The target is a HicB-like antitoxin domain-containing protein from Bacteroidales.

Target sequence: MKNSEYHRKLAADVMEKRKLKAVISGGKDLYGVWIEDVKGIFSDGETLEQTKHNLQEAIQLHIQGEDEADIPEALRGEYEIEYTFDISGFLKYYSTFISFAAMKEITGIAQKQLWSYVNGYRSPKKETSEKIINGVNAFCKELSQVQFR

Starting minibinder: RRKIRERLKDLKEPFYHKWEFFMGILSLFEDDDDDDEDGEERRERLAELREKFMAEAREARRIFREILRAAQ

Every structure and outcome here is a computational prediction, with no experiment to confirm it.

What does F15N+M54Q+R58F+F64I do to the starting binder, our first baseline? F15 and F64 rest on the target's F42 and L61, while M54 and R58 meet its D44, the arginine through a salt bridge. The variant is predicted to bind more weakly, and its placement becomes uncertain. Losing aromatic surface and a charge pair together may be too much.

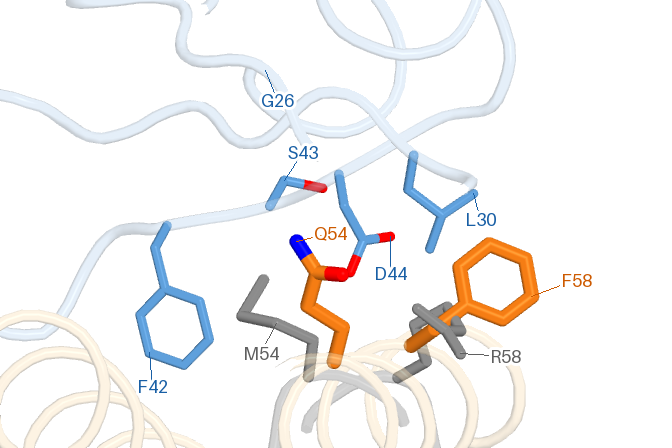
M54Q and R58F near target F42, S43 and D44, with old side chains in gray, new ones in orange and target residues in blue. Only one of the repeated predictions is pictured each time, with dashes for its possible hydrogen bonds; the text follows the consensus of the predictions, so the two can differ.

How about L26M+D31N? Binder L26 grazes the target's W34, and D31 lies against its K125. Predicted binding is about the same, so the baseline stays. M26 finds no lasting contact and N31 still meets K125, suggesting that this loop position can do without its charge.

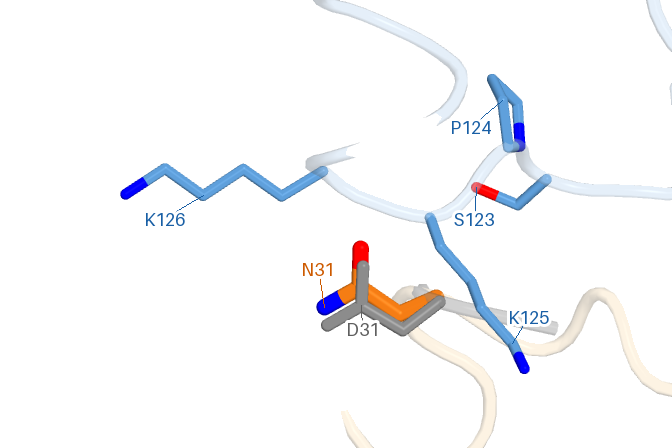
D31N beside target S123, P124, K125 and K126.

What happens with K12R+R65E? Binder K12 hydrogen-bonds to the target backbone at L61, H62 and Q64 and pairs with E66, while R65 pairs with target E57. This is expected to be a weaker binder, and no reliable complex emerges. Glutamate could repel E57, and arginine may fit the lysine's site poorly.

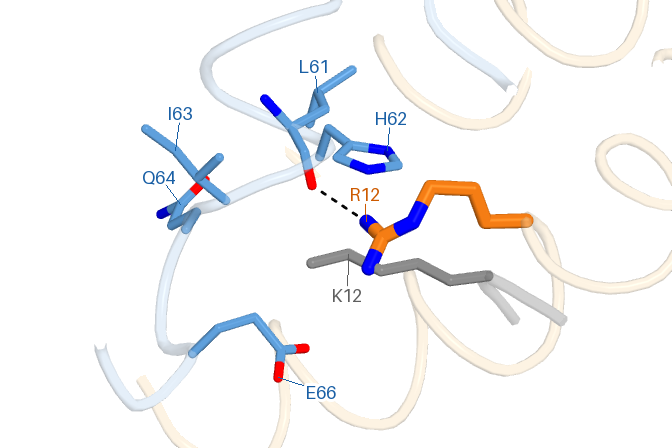
K12R with target L61, H62, Q64 and E66.

Where does Y16H+W19Q lead? Both original rings lie over the target's K39 and G40, with Y16 also hydrogen-bonding to H62 and W19 reaching F42. The variant is predicted to bind worse, with no dependable binding mode. Smaller, more polar side chains probably cover this loop less well.

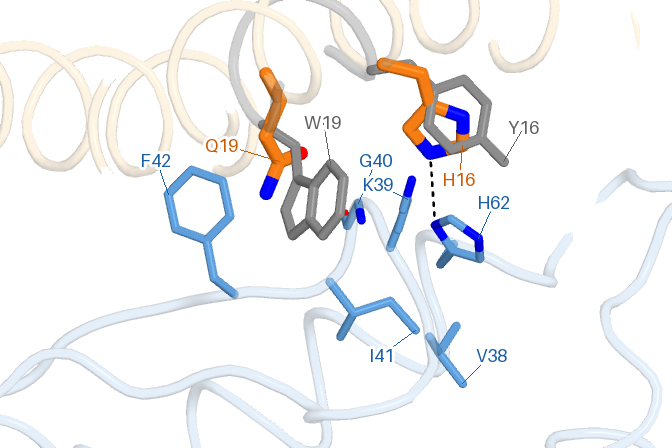
W19Q and Y16H around target K39, G40, F42 and H62.

What comes of L8R+F15M+R61Q+L68V? Binder L8 and L68 sit by the target's Q64, F15 touches its F42, and R61 hydrogen-bonds to the F42 backbone. Predicted binding hardly moves, and the baseline stands. M15 keeps the F42 contact, Q61 hydrogen-bonds to target S43, and V68 meets target L61. R8 gains backbone hydrogen bonds and pairs with target E66 as binder K9 lets go of it, so gains and losses may cancel.

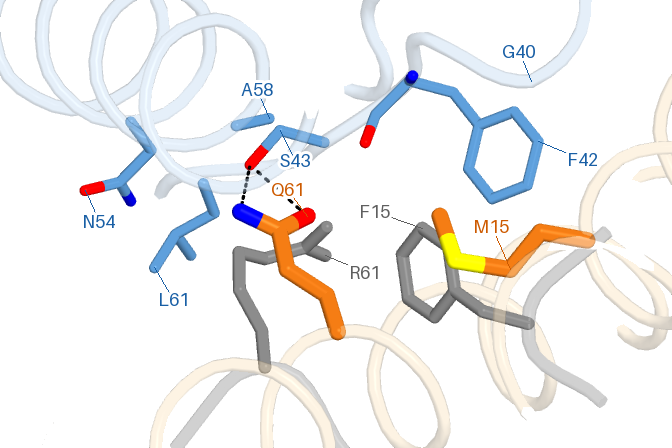
R61Q and F15M near target F42, S43, A58 and L61.

How does Y16L+F22H+D32A+M54A fare? Y16 touches the target's K39, G40 and H62, and M54 its D44; D32 skims its R122, and F22 has no regular partner. The variant is predicted to bind more weakly and cannot be placed reliably. Leucine cannot make the tyrosine's hydrogen bond and alanine offers little surface, either of which could contribute.

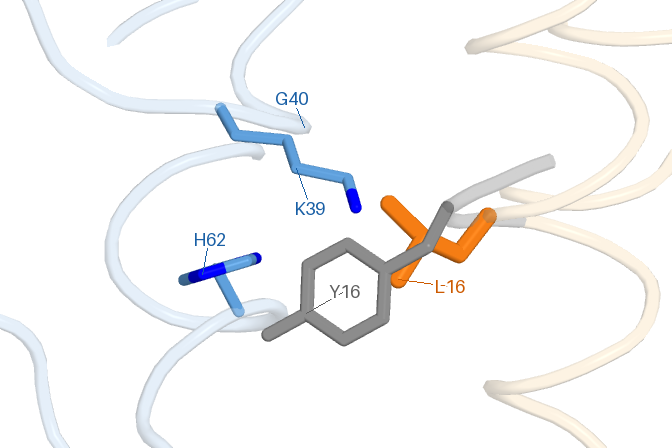
Y16L beside target K39, G40 and H62.

What about K12Q+E51H+A57F+R61L? K12 holds the target backbone around H62, E51 sits near the like-charged target D29, and A57 and R61 both meet target F42. A weaker binder is expected, with its position unresolved. Glutamine gives up the charge at 12, and phenylalanine may crowd the space that alanine occupied.

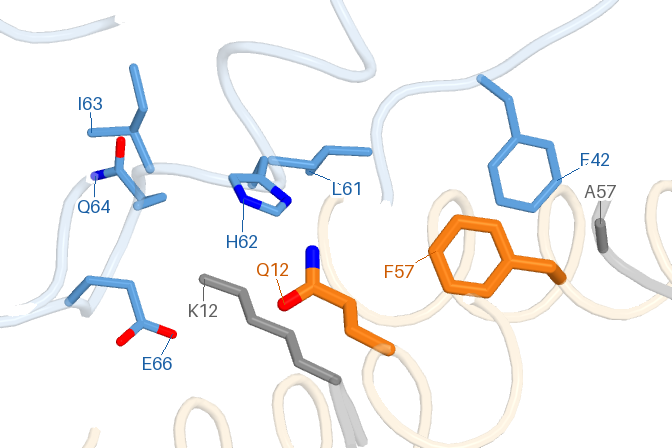
K12Q and A57F near target F42, H62 and E66, with the variant laid onto the earlier design's pose.

And K12W+R43K+A57E+R58Q? K12 and R58 form salt bridges with the target's E66 and D44, R43 lies along its Y121 and R122, and A57 faces its F42. This variant is predicted to bind worse, again without a trustworthy structure. Removing those charge pairs while putting an acid against an aromatic ring is a plausible cause.

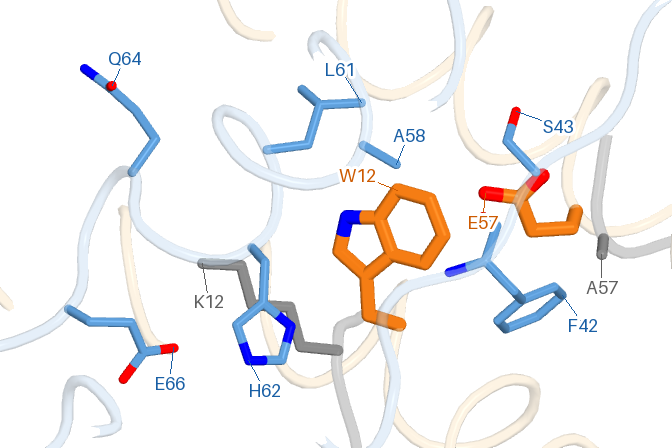
K12W and A57E near target F42, H62 and E66, with the variant overlaid on the earlier design's pose.

What follows from F15K+L68F? Binder F15 leans on the target's F42, and L68 on its Q64. The pair is predicted to bind more weakly, leaving the complex ill-defined. Methionine and valine were tolerated at these positions, so the trouble may be burying a charge at 15 or adding bulk at 68.

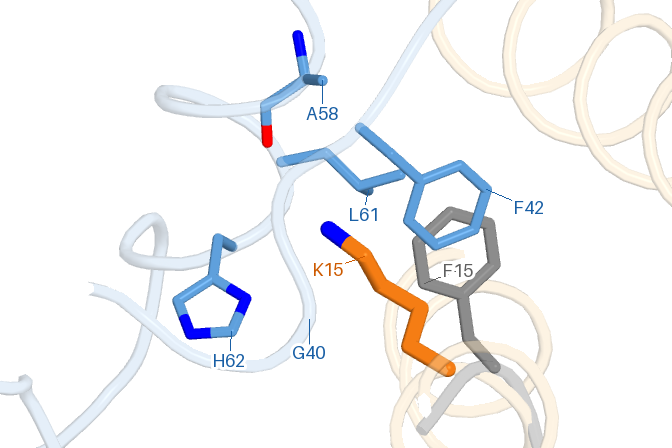
F15K among target G40, F42, L61 and H62.

What is the effect of E30L+R50L? E30 only brushes the target's S123, whereas R50 hydrogen-bonds to its G26 backbone. The result is expected to be a weaker binder, with no settled orientation. Leucine's side chain cannot donate a hydrogen bond, which makes position 50 a suspect, though neither replacement is tested alone.

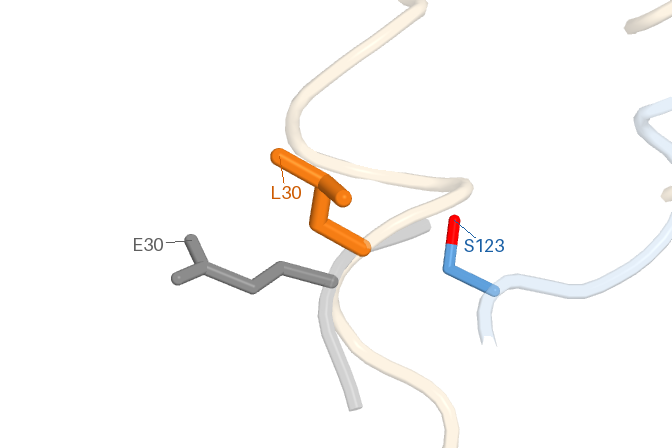
E30L next to target S123.

Does L26R+A60T change anything? L26 lightly touches the target's W34, and A60 makes no consistent contact. Predicted binding stays level, and the baseline is kept. T60 also lacks a partner, while R26 lies against W34 and forms a salt bridge with target D86. That pair may be too exposed to water to add much.

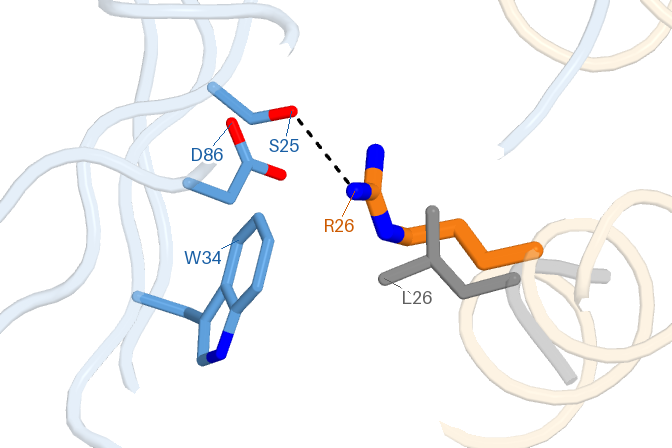
L26R with target S25, W34 and D86.

How does R43Y+A47L+M54N+R65N turn out? R43 and A47 touch the target's Y121, M54 touches its D44, and R65 pairs with its E57. The variant is predicted to bind worse, and where it sits is unclear. Crowding at Y121, a polar residue at 54 and the missing salt bridge are all candidate explanations.

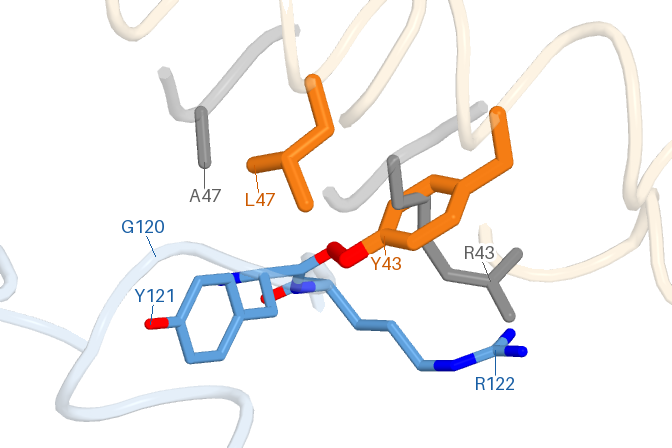
R43Y and A47L by target G120, Y121 and R122.

What does F15M+W19Y+L26H+E44V bring? F15 and W19 share the target's F42, with W19 also covering K39 and G40; L26 and E44 just reach its W34 and Y121, respectively. This variant is predicted to bind more tightly and becomes the baseline. Y19 adds target I41 to the old contacts, H26 settles against W34, and V44 against Y121. M15 eases away from F42 as binder F22 engages it, and binder F29 reaches Y121. Fuller coverage of the target's aromatic rings may explain the gain, though no single replacement can be credited.

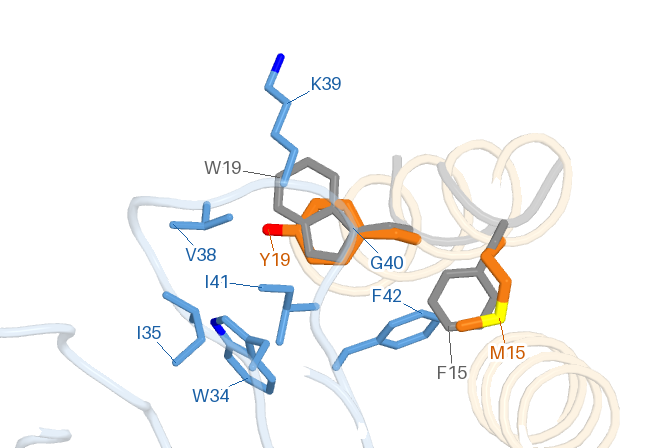
W19Y and F15M around target K39, G40, I41 and F42.

From this baseline, what does M54L+R61L do? M54 lies across the target's F42, S43 and D44, while R61 hydrogen-bonds to its F42 backbone and S43 and touches its A58 and L61. The variant is predicted to bind far more tightly and takes over as the baseline. L54 contacts target G32 and F42, and binder L61 fits against target N54, E57 and A58. Leucines probably fill this area without the cost of burying a charge. R61L also appeared in a variant predicted to bind worse, so the accompanying residues seem to matter.

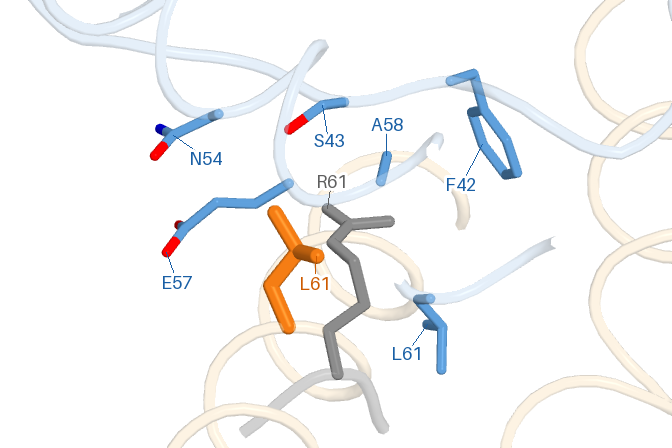
R61L near target F42, N54, E57 and A58.

What happens with M23L+F29Q? Binder M23 rests on the target's W34, and F29 on its Y121. Predicted binding is essentially unchanged, so neither replacement is kept. L23 preserves the W34 contact, and Q29 trades ring contact for a hydrogen bond to the target's G120 backbone, apparently an even exchange. Binder R50 shifts from G120 to target G26.

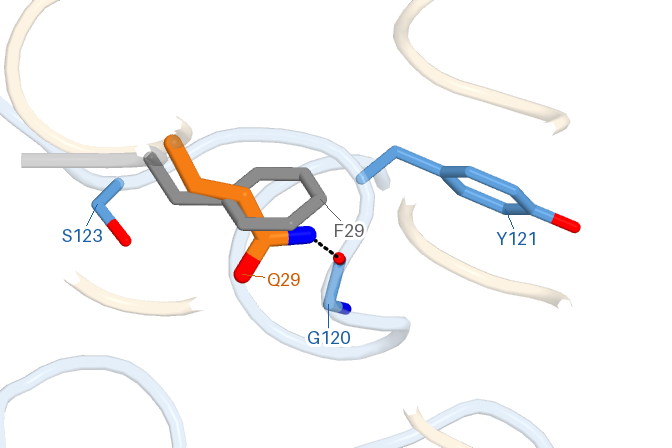
F29Q beside target G120, Y121 and S123.

How about F22L+E30Q? F22 now spans the target's W34 and F42, while E30 remains at the fringe by its S123. The variant is expected to be a weaker binder. Q30 stays peripheral, L22 reaches only F42, and binder F29 loses target Y121. Leucine may be too small to bridge the two rings.

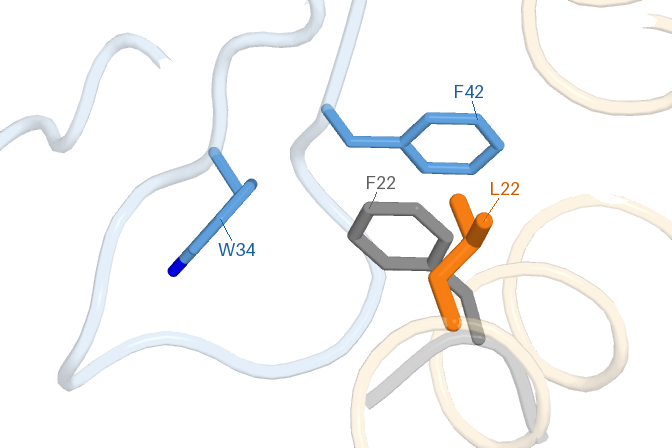
F22L with target W34 and F42.

Where does E6A+E20D+D33T+F64I lead? E6 has no steady partner, E20 pairs with the target's K39, D33 skims its K125, and F64 covers its Q60, L61 and Q64. This combination is predicted to bind much worse. A6 remains free, D20 keeps the salt bridge, and T33 gains a backbone hydrogen bond with target R122. I64 retains only target L61, and binder L8 and L11 lose their contacts nearby. Losing the broad ring at 64 is the likeliest cause, although it is not isolated.

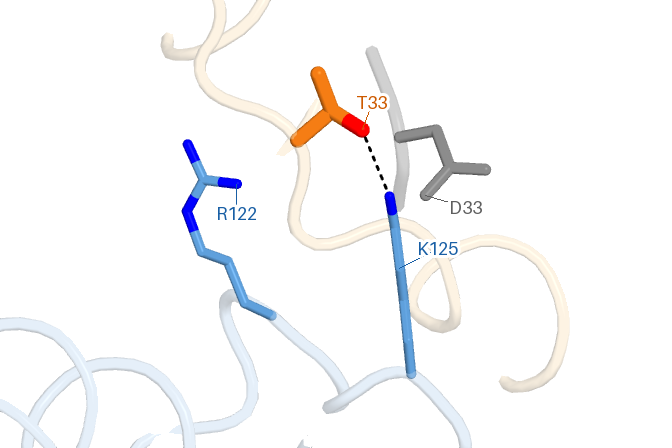
D33T near target R122 and K125.

What comes of M23Q+H26F? Both original binder residues lie against the target's W34. The variant is predicted to bind far more weakly. Yet Q23 and F26 both keep that contact, F26 adds target S25, and binder L54 slips off target F42. A polar amide may suit the tryptophan less than methionine or leucine does, but the contacts do not explain so large a drop.

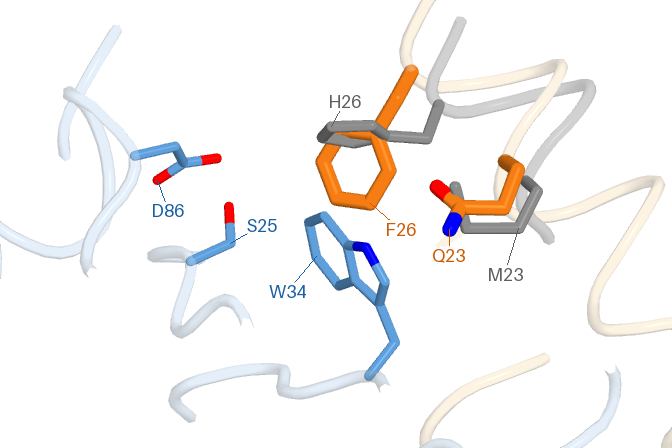
H26F and M23Q around target S25, W34 and D86.

And L11I+Y16F+F22M+R58H? L11 touches the target's L61, Y16 its K39, and F22 its W34 and F42, while R58 pairs with its D44. A weaker binder is expected, so the baseline holds. I11 keeps its contact, but F16 loosens from K39 and M22 loses W34, as leucine did. H58 has a backbone hydrogen bond with D44 in place of the salt bridge. These losses probably add up.

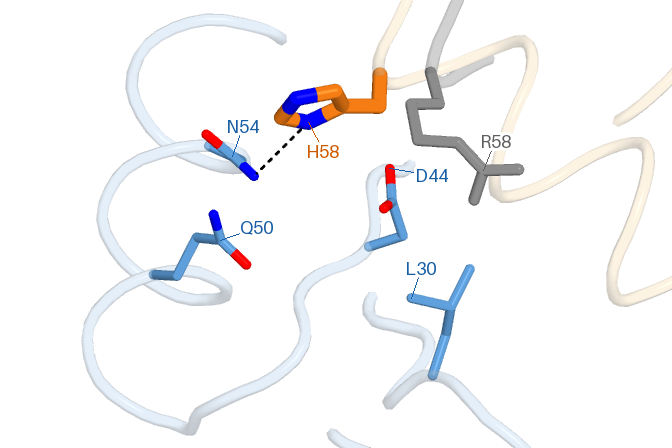
R58H near target L30, D44, Q50 and N54.

The best design overall carries F15M+W19Y+L26H+E44V+M54L+R61L. It has a confidently modelled interface and is predicted to bind far better than the start.

Final sequence: RRKIRERLKDLKEPMYHKYEFFMGIHSLFEDDDDDDEDGEERRVRLAELREKFLAEAREALRIFREILRAAQ

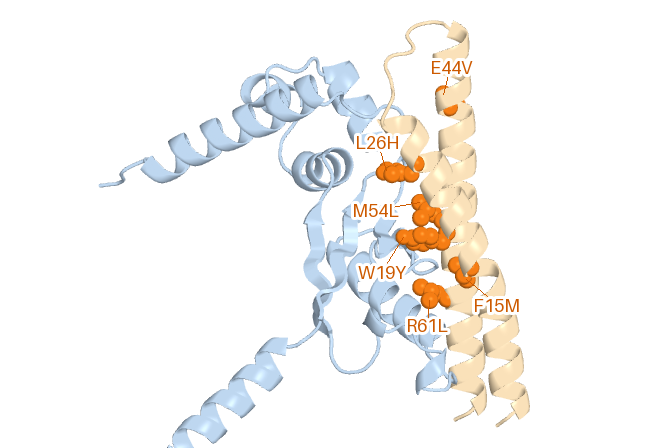
The whole final complex, with the target in pale blue, the binder in pale orange and side chains that differ from the start as orange spheres.

The predictions favor a binder that covers the target's W34 and F42 with hydrophobic and aromatic side chains: tyrosine at 19, phenylalanine at 22, methionine or leucine at 23, and methionine or phenylalanine at 15. They also favor leucines together at 54 and 61, a small residue at 57, and a broad ring at 64 over the target's Q60, L61 and Q64. Around that core, they favor keeping binder K12 for the target's backbone and E66, Y16 against its K39, R50 for a backbone hydrogen bond, and R58 and R65 for its D44 and E57.

Most replacements come in groups, so the warnings are inferences. The predictions argue against burying charge beside the target's F42, shrinking the binder's rings at 22 and 64, making 23 or 54 polar, and giving up the positive charges at 12, 58 and 65. Extra polar contacts at the rim bring no clear predicted benefit.